Client: The target is a DUF3887 domain-containing protein: MSRQAAFQRFGKPIDPRTGELMNTTPLSDGAELARSVIDDLVAGRWQLVSARFDPTMRKNLSDDALAAAWAQIAATSGAFESHGDPVVTRAADVTITNTPLSMEAGDYTARIAFRDDRTIAGLHILTEPTP

The starting antibody Fv, numbered sequentially along each chain, is: VH: EVQLVQSGAEVKKPGSSVKVSCKASGGSFSHYAISWVRQAPGQGLEWMGVIIPIYGFPDYAQKFQGRVTITADESTSTAYMELSSLRSEDTAVYYCARRDDDDDLSGLLYWGQGTLVTVSS VL: NFMLTQPHSVSESPGKTVTISCTRSSGFGVPMIPQWYQQRPGSAPTTVIYRGDERPSGVPDRFSGSIDSSSNSASLTISGLKTEDEADYYCQSDEDLSYRVVFGGGTKLTVL

Co-folded model of the target and the binder:
């Protein structure tokens, strides 16, 4: 069945690697996954964050590097105060979550990408625009 | 295949502004970070800033803070970089570059052809 | 904030192997996840290594990347050197957990 025919029939594209219908809906538990990762990150539980990494992330982002990155953010903006509700969307084959983070002296967005197996495919801490 | 096509070369006077466009085709636009990078004659690559089109969080290198504005228009799949208060030192080739796949680890996989901006008195 | 330091130039003969270093000269602790770009004169950069050590489609397997976390450094290795490899090479890494980009100063490779 061609990609066009599958889209017309099922409203979903075909994964070219497997020949199966692609999931175009974000993970239903995406917000909960994001909160769990952020809670571990701000508490300094690096091993619990990295235990969820996909193979590429694990190869490229060590616990020490993750800890150092968070320490630099805290040095710039002070202690973590709170986070807002995740905004969850679907992008290609990942669920993207964006969650506001409030630090003593700055605001950030935690952007976390989850694969369908719930492993972390991406982890970024973005600065918010200043007024 | 993702392609980035930039606007043409410009000649500008000191004190003016330039706005360079970067039109993306052949792939998704909204979720992927687009950076602007410049290269002065005989010099290395210099990062200017980045935007993720759907979330609209431009982030600028400190050197350009206050002079650069980076925007994106999802309806036309086009990113823009505007640099104001131009000086002769701003003479450079300006590139847009985009990440791909997962956003995190692809680096700047796709590059525009570059836009020469010449600032002369 | 950190800087990436590369040798200004390297040279080697056709058929040989060259290694270009990229060293993080200050700061901590965000991974040295290097990307490497090749730039020929008059052209835009192209990616030869991304995701630390992977090659995009079309890049010959004689290009390889490696990381030495203990020394905060990375290397691009080009084996079987060809005259067409003569170019400028830039390493790049991201700052912290952000999309902020840091480039090395670039290395001119001459194939003699």
């Amino acid at each position: 069945m061609s990609r066009q025919a599958a889209f017309q029939r099922f409203g979903k594209p075909i994964d070219p690697r497997t020949g199966e219908l692609m999931n175009t809906t974000p993970l239903s538990d995406g917000a909960e996954l994001a909160r769990s990762v952020i809670d571990d990150l701000v508490a300094g539980r690096w091993q619990l964050v990295s235990a969820r990494f996909d193979p590429t992330m694990r190869k490229n982002l060590s616990d020490d590097a993750l800890a150092a990155a968070w320490a630099q953010i805290a040095a710039t903006s002070g202690a973590f105060e709170s986070h807002g509700d995740p905004v969850v969307t679907r992008a290609a084959d990942v669920t993207i979550t964006n969650t506001p983070l409030s630090m003593e002296a700055g605001d950030y967005t935690a952007r976390i990408a989850f694969r369908d197996d719930r492993t972390i495919a991406g982890l970024h801490i973005l600065t918010e625009p200043t007024p | 295949e993702v392609q980035l096509v930039q606007s043409g070369a410009e000649v500008k006077k000191p004190g003016s502004s330039v706005k360079v466009s970067c039109k993306a085709s052949g792939g998704s636009f909204s979720h992927y970070a687009i950076s602007w990078v410049r290269q002065a004659p005989g010099q290395g690559l210099e990062w200017m800033g980045v935007i993720i089109p759907i979330y609209g969080f431009p982030d600028y290198a400190q050197k350009f803070q206050g002079r650069v504005t980076i925007t994106a228009d999802e309806s036309t799949s086009t990113a823009y970089m505007e640099l104001s208060s131009l000086r002769s030192e701003d003479t450079a080739v300006y590139y847009c570059a985009r990440r791909d796949d997962d956003d995190d680890l692809s680096g700047l996989l796709y590059w525009g052809q570059g836009t020469l901006v010449t600032v002369s008195s | 904030n950190f800087m990436l330091t590369q040798p200004h130039s390297v040279s080697e003969s056709p058929g040989k192997t060259v290694t270009i270093s990229c060293t993080r000269s200050s700061g901590f602790g965000v991974p040295m996840i290097p990307q490497w770009y090749q730039q020929r004169p008059g052209s835009a950069p192209t990616t030869v290594i991304y995701r630390g050590d992977e090659r995009p489609s079309g890049v010959p397997d004689r290009f390889s990347g490696s990381i030495d976390s203990s020394s905060n450094s990375a290397s691009l290795t080009i084996s079987g050197l060809k005259t067409e490899d003569e170019a400028d090479y830039y390493c790049q890494s991201d700052e912290d957990l952000s999309y902020r980009v840091v480039f090395g100063g670039g290395t001119k490779l001459t194939v003699l």

Consultant: The structures and outcomes here are computed predictions, plausible but unconfirmed by measurement.

Client: I'm worried VL D96E + VL L97F might wreck binding. Should I be?

Consultant: Yes, binding is predicted to worsen greatly. In the starting design, VL D96 rests against target Q72, while VL L97 nestles among target L61, L66, A69, H124 and I125, pairing backbones with I125. The variant cannot be placed reliably, so crowding by the ring is only a guess. The start remains the working design.

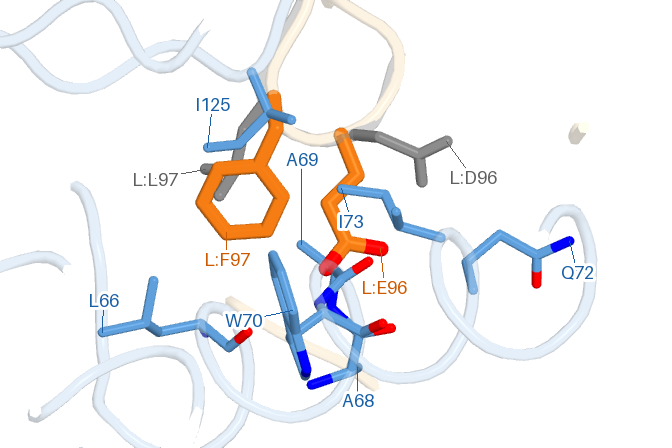
VL D96E + VL L97F overlaid on the earlier pose near target A69, Q72 and I125, with old side chains gray, new ones orange and target residues blue. Dashes in these pictures mark polar contacts in a single prediction; only those that persist from model to model count as bonds in the text.

Client: What is the net effect of VH F57T + VH D104F?

Consultant: A predicted gain in binding, making this the working design. VH 57 touches target P129 either way. VH 104 keeps target H124 and trades G122 for L61. Replacing a charge beside that hydrophobic surface may help, though neither mutation is tested alone.

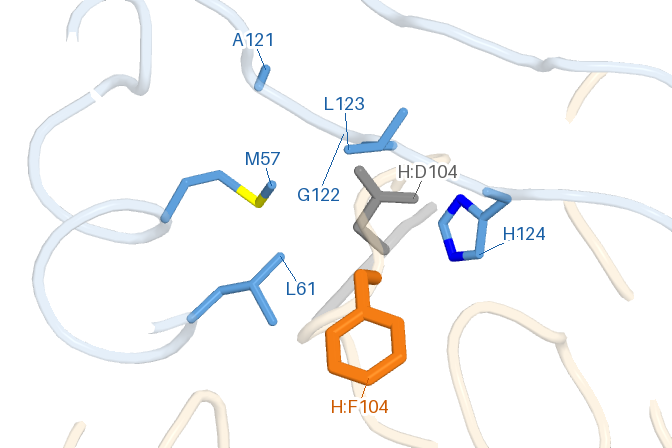
VH D104F with target L61, G122 and H124.

Client: What happens with VH I52L + VH L105Y + VL L97F?

Consultant: Binding is expected to deteriorate sharply. In the working design, VH I52 meets target R111 and L126, and VH L105 lies against target T56, M57 and N60. No dependable pose emerges, so I cannot say which mutation does the damage.

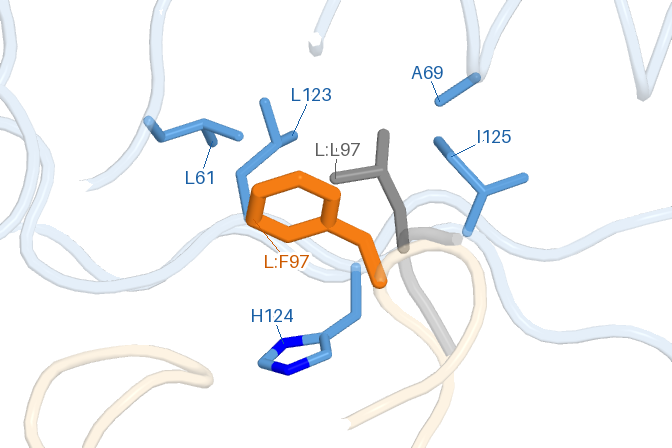
VL L97F overlaid on the earlier pose near target L61, A69 and I125.

Client: Could VH H31N + VH Y32V + VL L97F boost binding?

Consultant: No, it is predicted to weaken binding. VH N31 adds hydrogen bonds to target T89 and R111, VH 32 loses a glancing touch on target A92, and VL F97 adds target L66 and H124. These mostly richer contacts don't explain the loss.

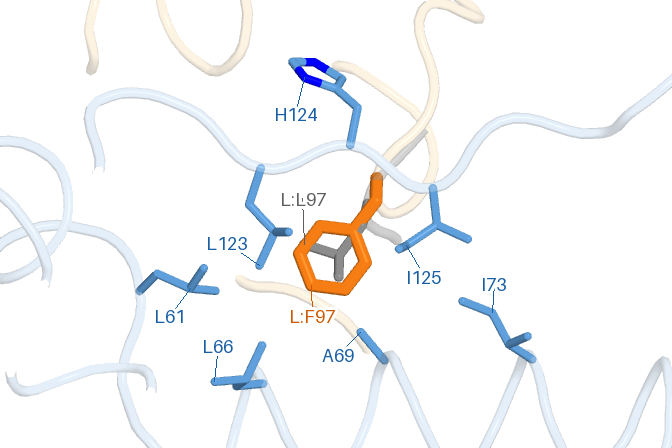
VL L97F among target L61, L66, A69 and H124.

Client: Is VH I52Y + VH T57K expected to keep, gain or lose binding?

Consultant: It is expected to lose a great deal. Tyrosine adds bulk where VH I52 meets target R111 and L126, and lysine puts a charge where VH T57 meets target P129. Either might fit poorly, but the variant's placement is too uncertain to tell.

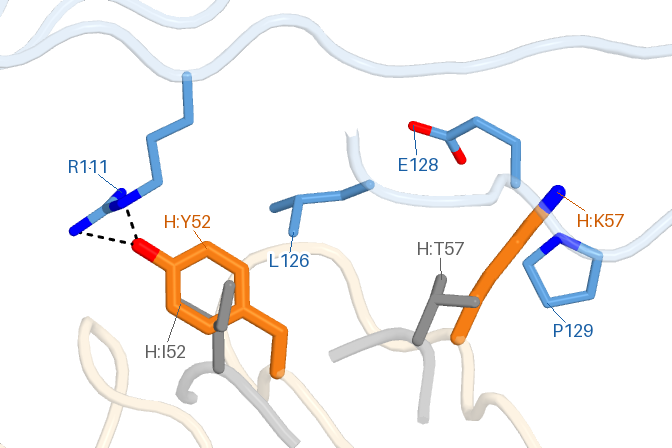
VH I52Y + VH T57K with target R111, L126 and P129.

Client: Does VH F104Y + VL I33V make the association less stable?

Consultant: Yes, it is predicted to be less stable. VH 104 leaves target L61 and H124 for M57, while VL 33 still touches target N60. The added hydroxyl may displace the ring, although the shorter valine could also contribute.

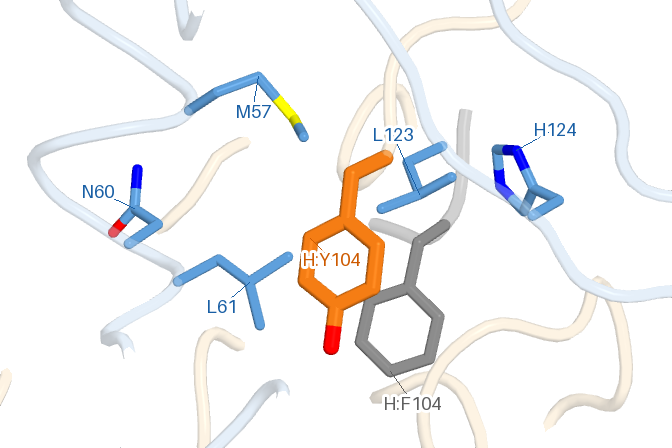
VH F104Y with target M57, L61 and H124.

Client: Should I worry about VH P58I + VH F104I?

Consultant: Yes, predicted binding is much worse. The binder sits differently, with VH I104 against target A92 instead of L61 and H124. VH 58 has no lasting target contact before or after, so any effect of losing proline is presumably through loop shape.

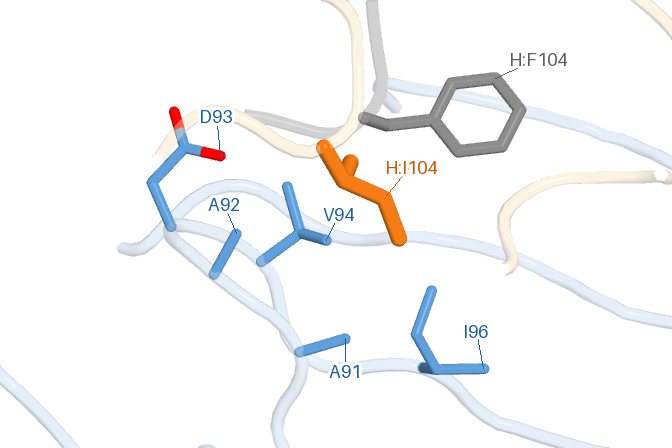
VH F104I near target A91, A92 and D93, with the old binder overlaid on the new pose.

Client: What is the net effect of VH P58A + VL L97F?

Consultant: A large predicted loss. VH P58 has no regular partner on the target, whereas VL L97 sits against target L61, A69 and I125. The variant has no trustworthy placement, so contacts cannot distinguish a loosened loop from an ill-fitting ring.

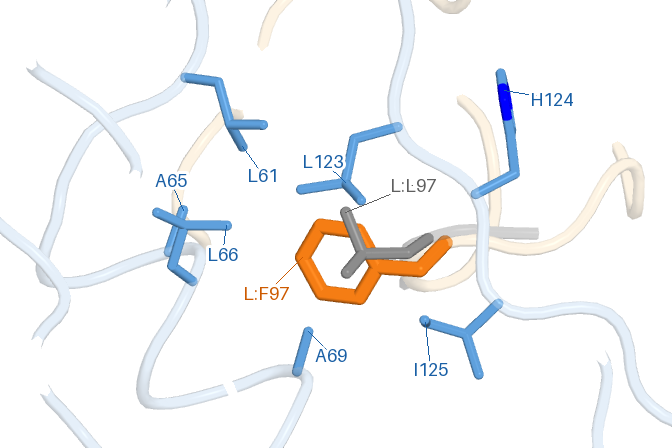
VL L97F overlaid on the earlier pose near target L61, A69 and I125.

Client: What happens when the binder carries VH H31N + VH F104N + VH L105Y?

Consultant: Predicted binding improves greatly, and all three enter the working design. VH N31 adds a hydrogen bond to target T89. VH N104 lies against target M57 and H124 and hydrogen-bonds to the L123 backbone, which a phenyl ring cannot do. VH Y105 keeps only target N60, and VL Y99 gains a hydrogen bond to target R111. The new polar pairings plausibly help, but the credit belongs to the set.

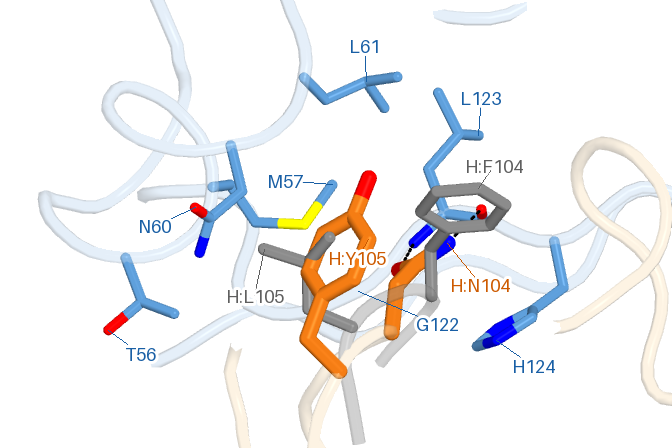
VH F104N + VH L105Y with target M57, N60, L123 and H124.

Client: Could VL D96E + VL L97F boost binding in this design?

Consultant: No, predicted binding falls steeply. VL 96 shifts from target Q72 to A69. VL F97 keeps the backbone bond to target I125 but exchanges L61 and H124 for L66 and L123, suggesting that the larger pair seats the loop less comfortably.

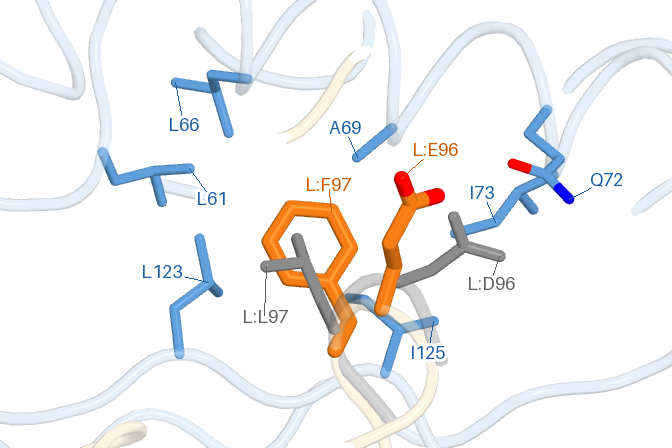
VL D96E + VL L97F with target L66, A69, Q72 and L123.

Client: Would VH A33P + VH T57F keep, gain or lose binding?

Consultant: It is expected to gain, and both join the working design. VH 33 makes no consistent target contact, and VH 57, phenylalanine again, still touches target P129. The contacts don't account for the gain, though proline might steady its loop.

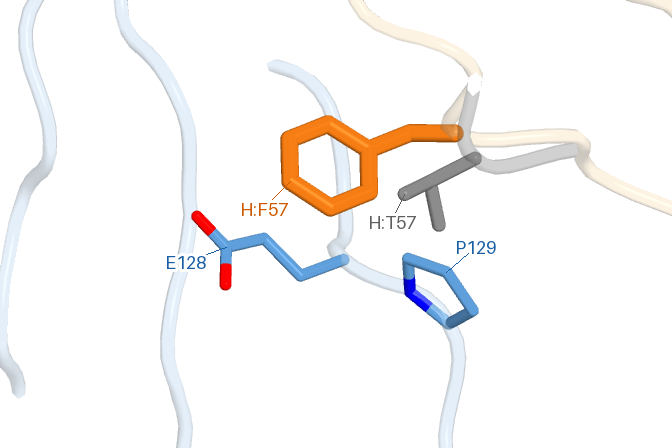
VH T57F beside target E128 and P129.

Client: Does VH N104E + VL I33V + VL L97F destabilize the complex?

Consultant: Yes, the modelled association is far weaker. VH E104 retains the bond to the target L123 backbone and adds one to H124, and VL V33 stays on target N60. VL F97 moves from target L61 and H124 toward L66, I73 and L123. Burying a charge or accommodating the ring may cost more than the new bond returns.

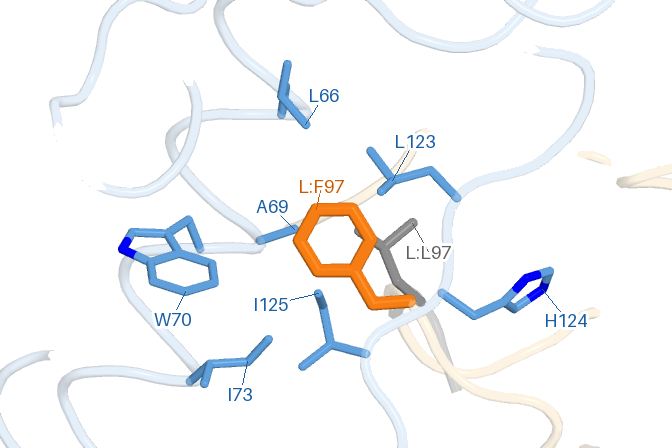
VL L97F with target L66, I73, L123 and I125.

Client: I'm worried about VL V30S + VL L97F. Should I be?

Consultant: Yes, binding is predicted to worsen. VL S30 only grazes target A65, where valine sits snugly, VL F97 loses target L61, and the salt bridge from VL E54 to target K59 disappears. Gains elsewhere, including a hydrogen bond from VH N31 to the target R90 backbone, apparently don't compensate.

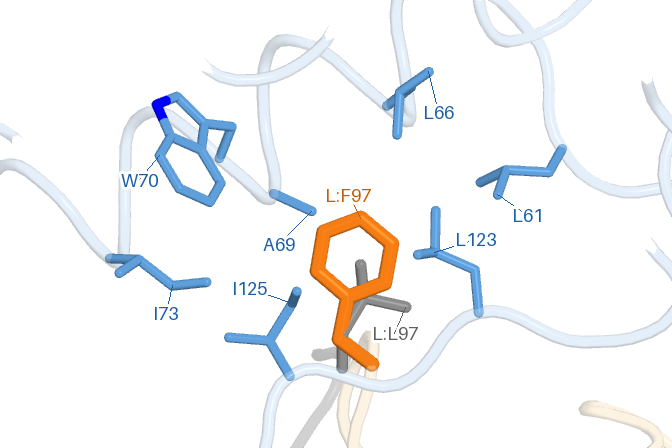
VL L97F with target L61, L66, A69 and L123.

Client: What is the net effect of VH G26A + VH F57M + VL R51S?

Consultant: Predicted binding is about level, and the working design stays. VH 26 loses a faint touch on target R3, VH 57 lets go of target P129, and VL 51 loosens against target T56. VL Y99 also loses its hydrogen bond to target H124. The contacts don't show why these losses are tolerated.

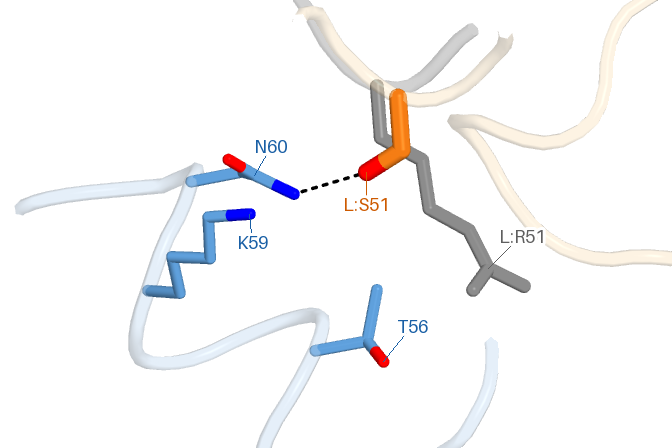
VL R51S with target T56, K59 and N60.

Client: What happens with VH P33Y + VH D102E + VL Y99Q?

Consultant: Binding is expected to deteriorate. VL Q99 gives up target R111 and H124 and hydrogen-bonds to T127, while VH Y33 takes over both abandoned partners. VH E102 gains a salt bridge to target R17 but stays near the like charge of target D93. Perhaps tyrosine serves R111 and H124 better from VL 99.

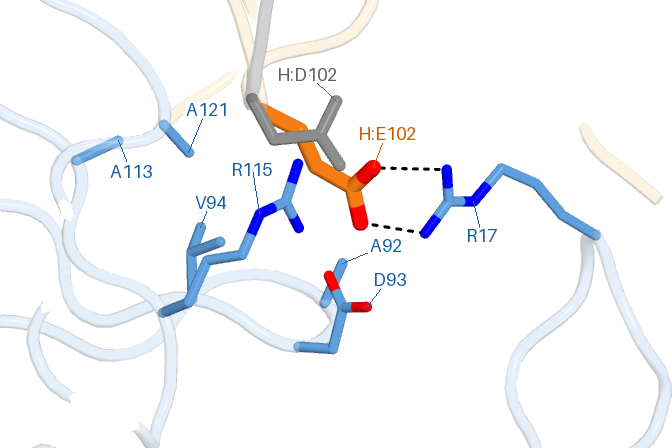
VH D102E with target R17, D93 and V94.

Client: Could VH N31Y + VL L97F boost binding?

Consultant: No, it is predicted to weaken binding badly. VH Y31 still touches target T89 but loses the hydrogen bond to it. VL F97 keeps all of leucine's partners and adds target L66, so any harm from the ring may reflect strain rather than missing contacts.

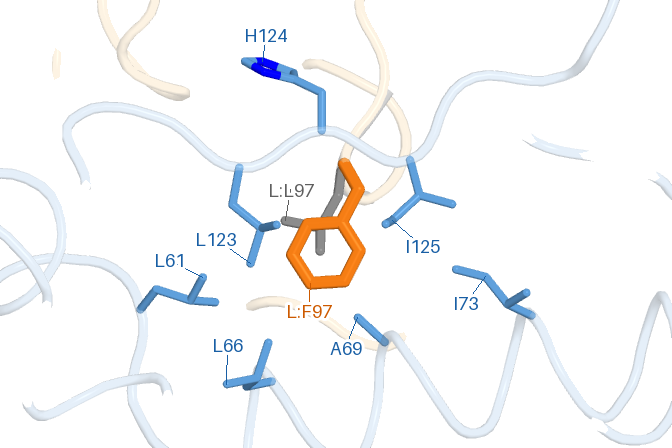
VL L97F among target L61, L66, H124 and I125.

Client: Is VL V30F + VL L97Y expected to keep, gain or lose binding?

Consultant: It is expected to lose heavily. VL F30 loses target A65. VL Y97 keeps the backbone bond to target I125 but no longer nestles against H124 or I125. Both rings may be too large for these sites.

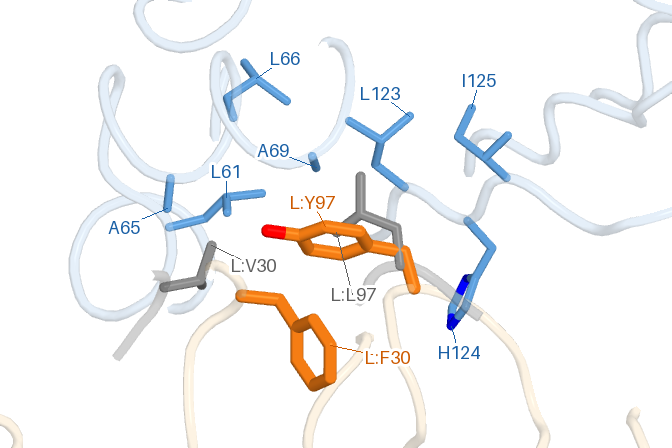
VL V30F + VL L97Y with target L61, A65, A69 and I125.

Client: Which design comes out best?

Consultant: The one carrying VH H31N + VH A33P + VH D104N + VH L105Y, with VH F57 restored and VL unchanged. It is predicted to bind far better than the start, with a confidently modelled interface: VH: EVQLVQSGAEVKKPGSSVKVSCKASGGSFSNYPISWVRQAPGQGLEWMGVIIPIYGFPDYAQKFQGRVTITADESTSTAYMELSSLRSEDTAVYYCARRDDDDNYSGLLYWGQGTLVTVSS VL: NFMLTQPHSVSESPGKTVTISCTRSSGFGVPMIPQWYQQRPGSAPTTVIYRGDERPSGVPDRFSGSIDSSSNSASLTISGLKTEDEADYYCQSDEDLSYRVVFGGGTKLTVL

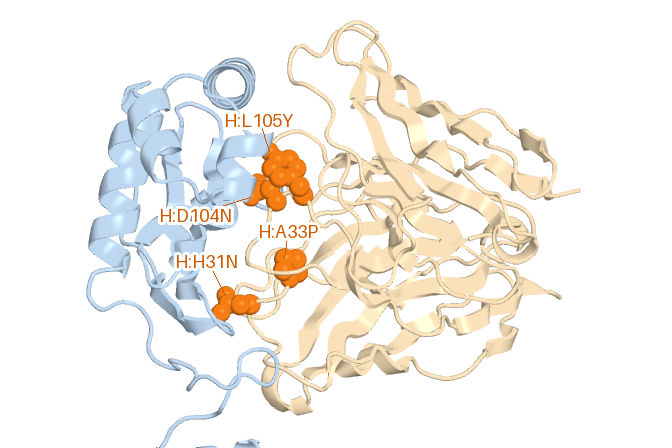
The whole final complex, target pale blue and binder pale orange, with side chains that differ from the start as orange spheres.

Client: What does this target want from a binder?

Consultant: The predictions favor leucine at VL 97, fitting among target L61, A69 and H124 and pairing backbones with I125, and tyrosine at VL 99, hydrogen-bonding to target R111 and H124. They favor small neutral amides at VH 31 and VH 104, for target T89 and the L123 backbone, together with VH Y105 on target N60. VH P33 and VH F57 are favored as a pair. Around these, aliphatic VH I52, VL V30 and VL I33 meet target R111, A65 and N60 respectively, and acidic VL D53 and VL E54 pair with target K59.

They disfavor an aromatic at VL 97: every variant with one fares worse, though it always comes with other mutations. With the same caveat, they argue against replacing VH I52 or VL V30, or putting tyrosine, isoleucine or glutamate at VH 104. Extra contacts alone do not ensure better predicted binding.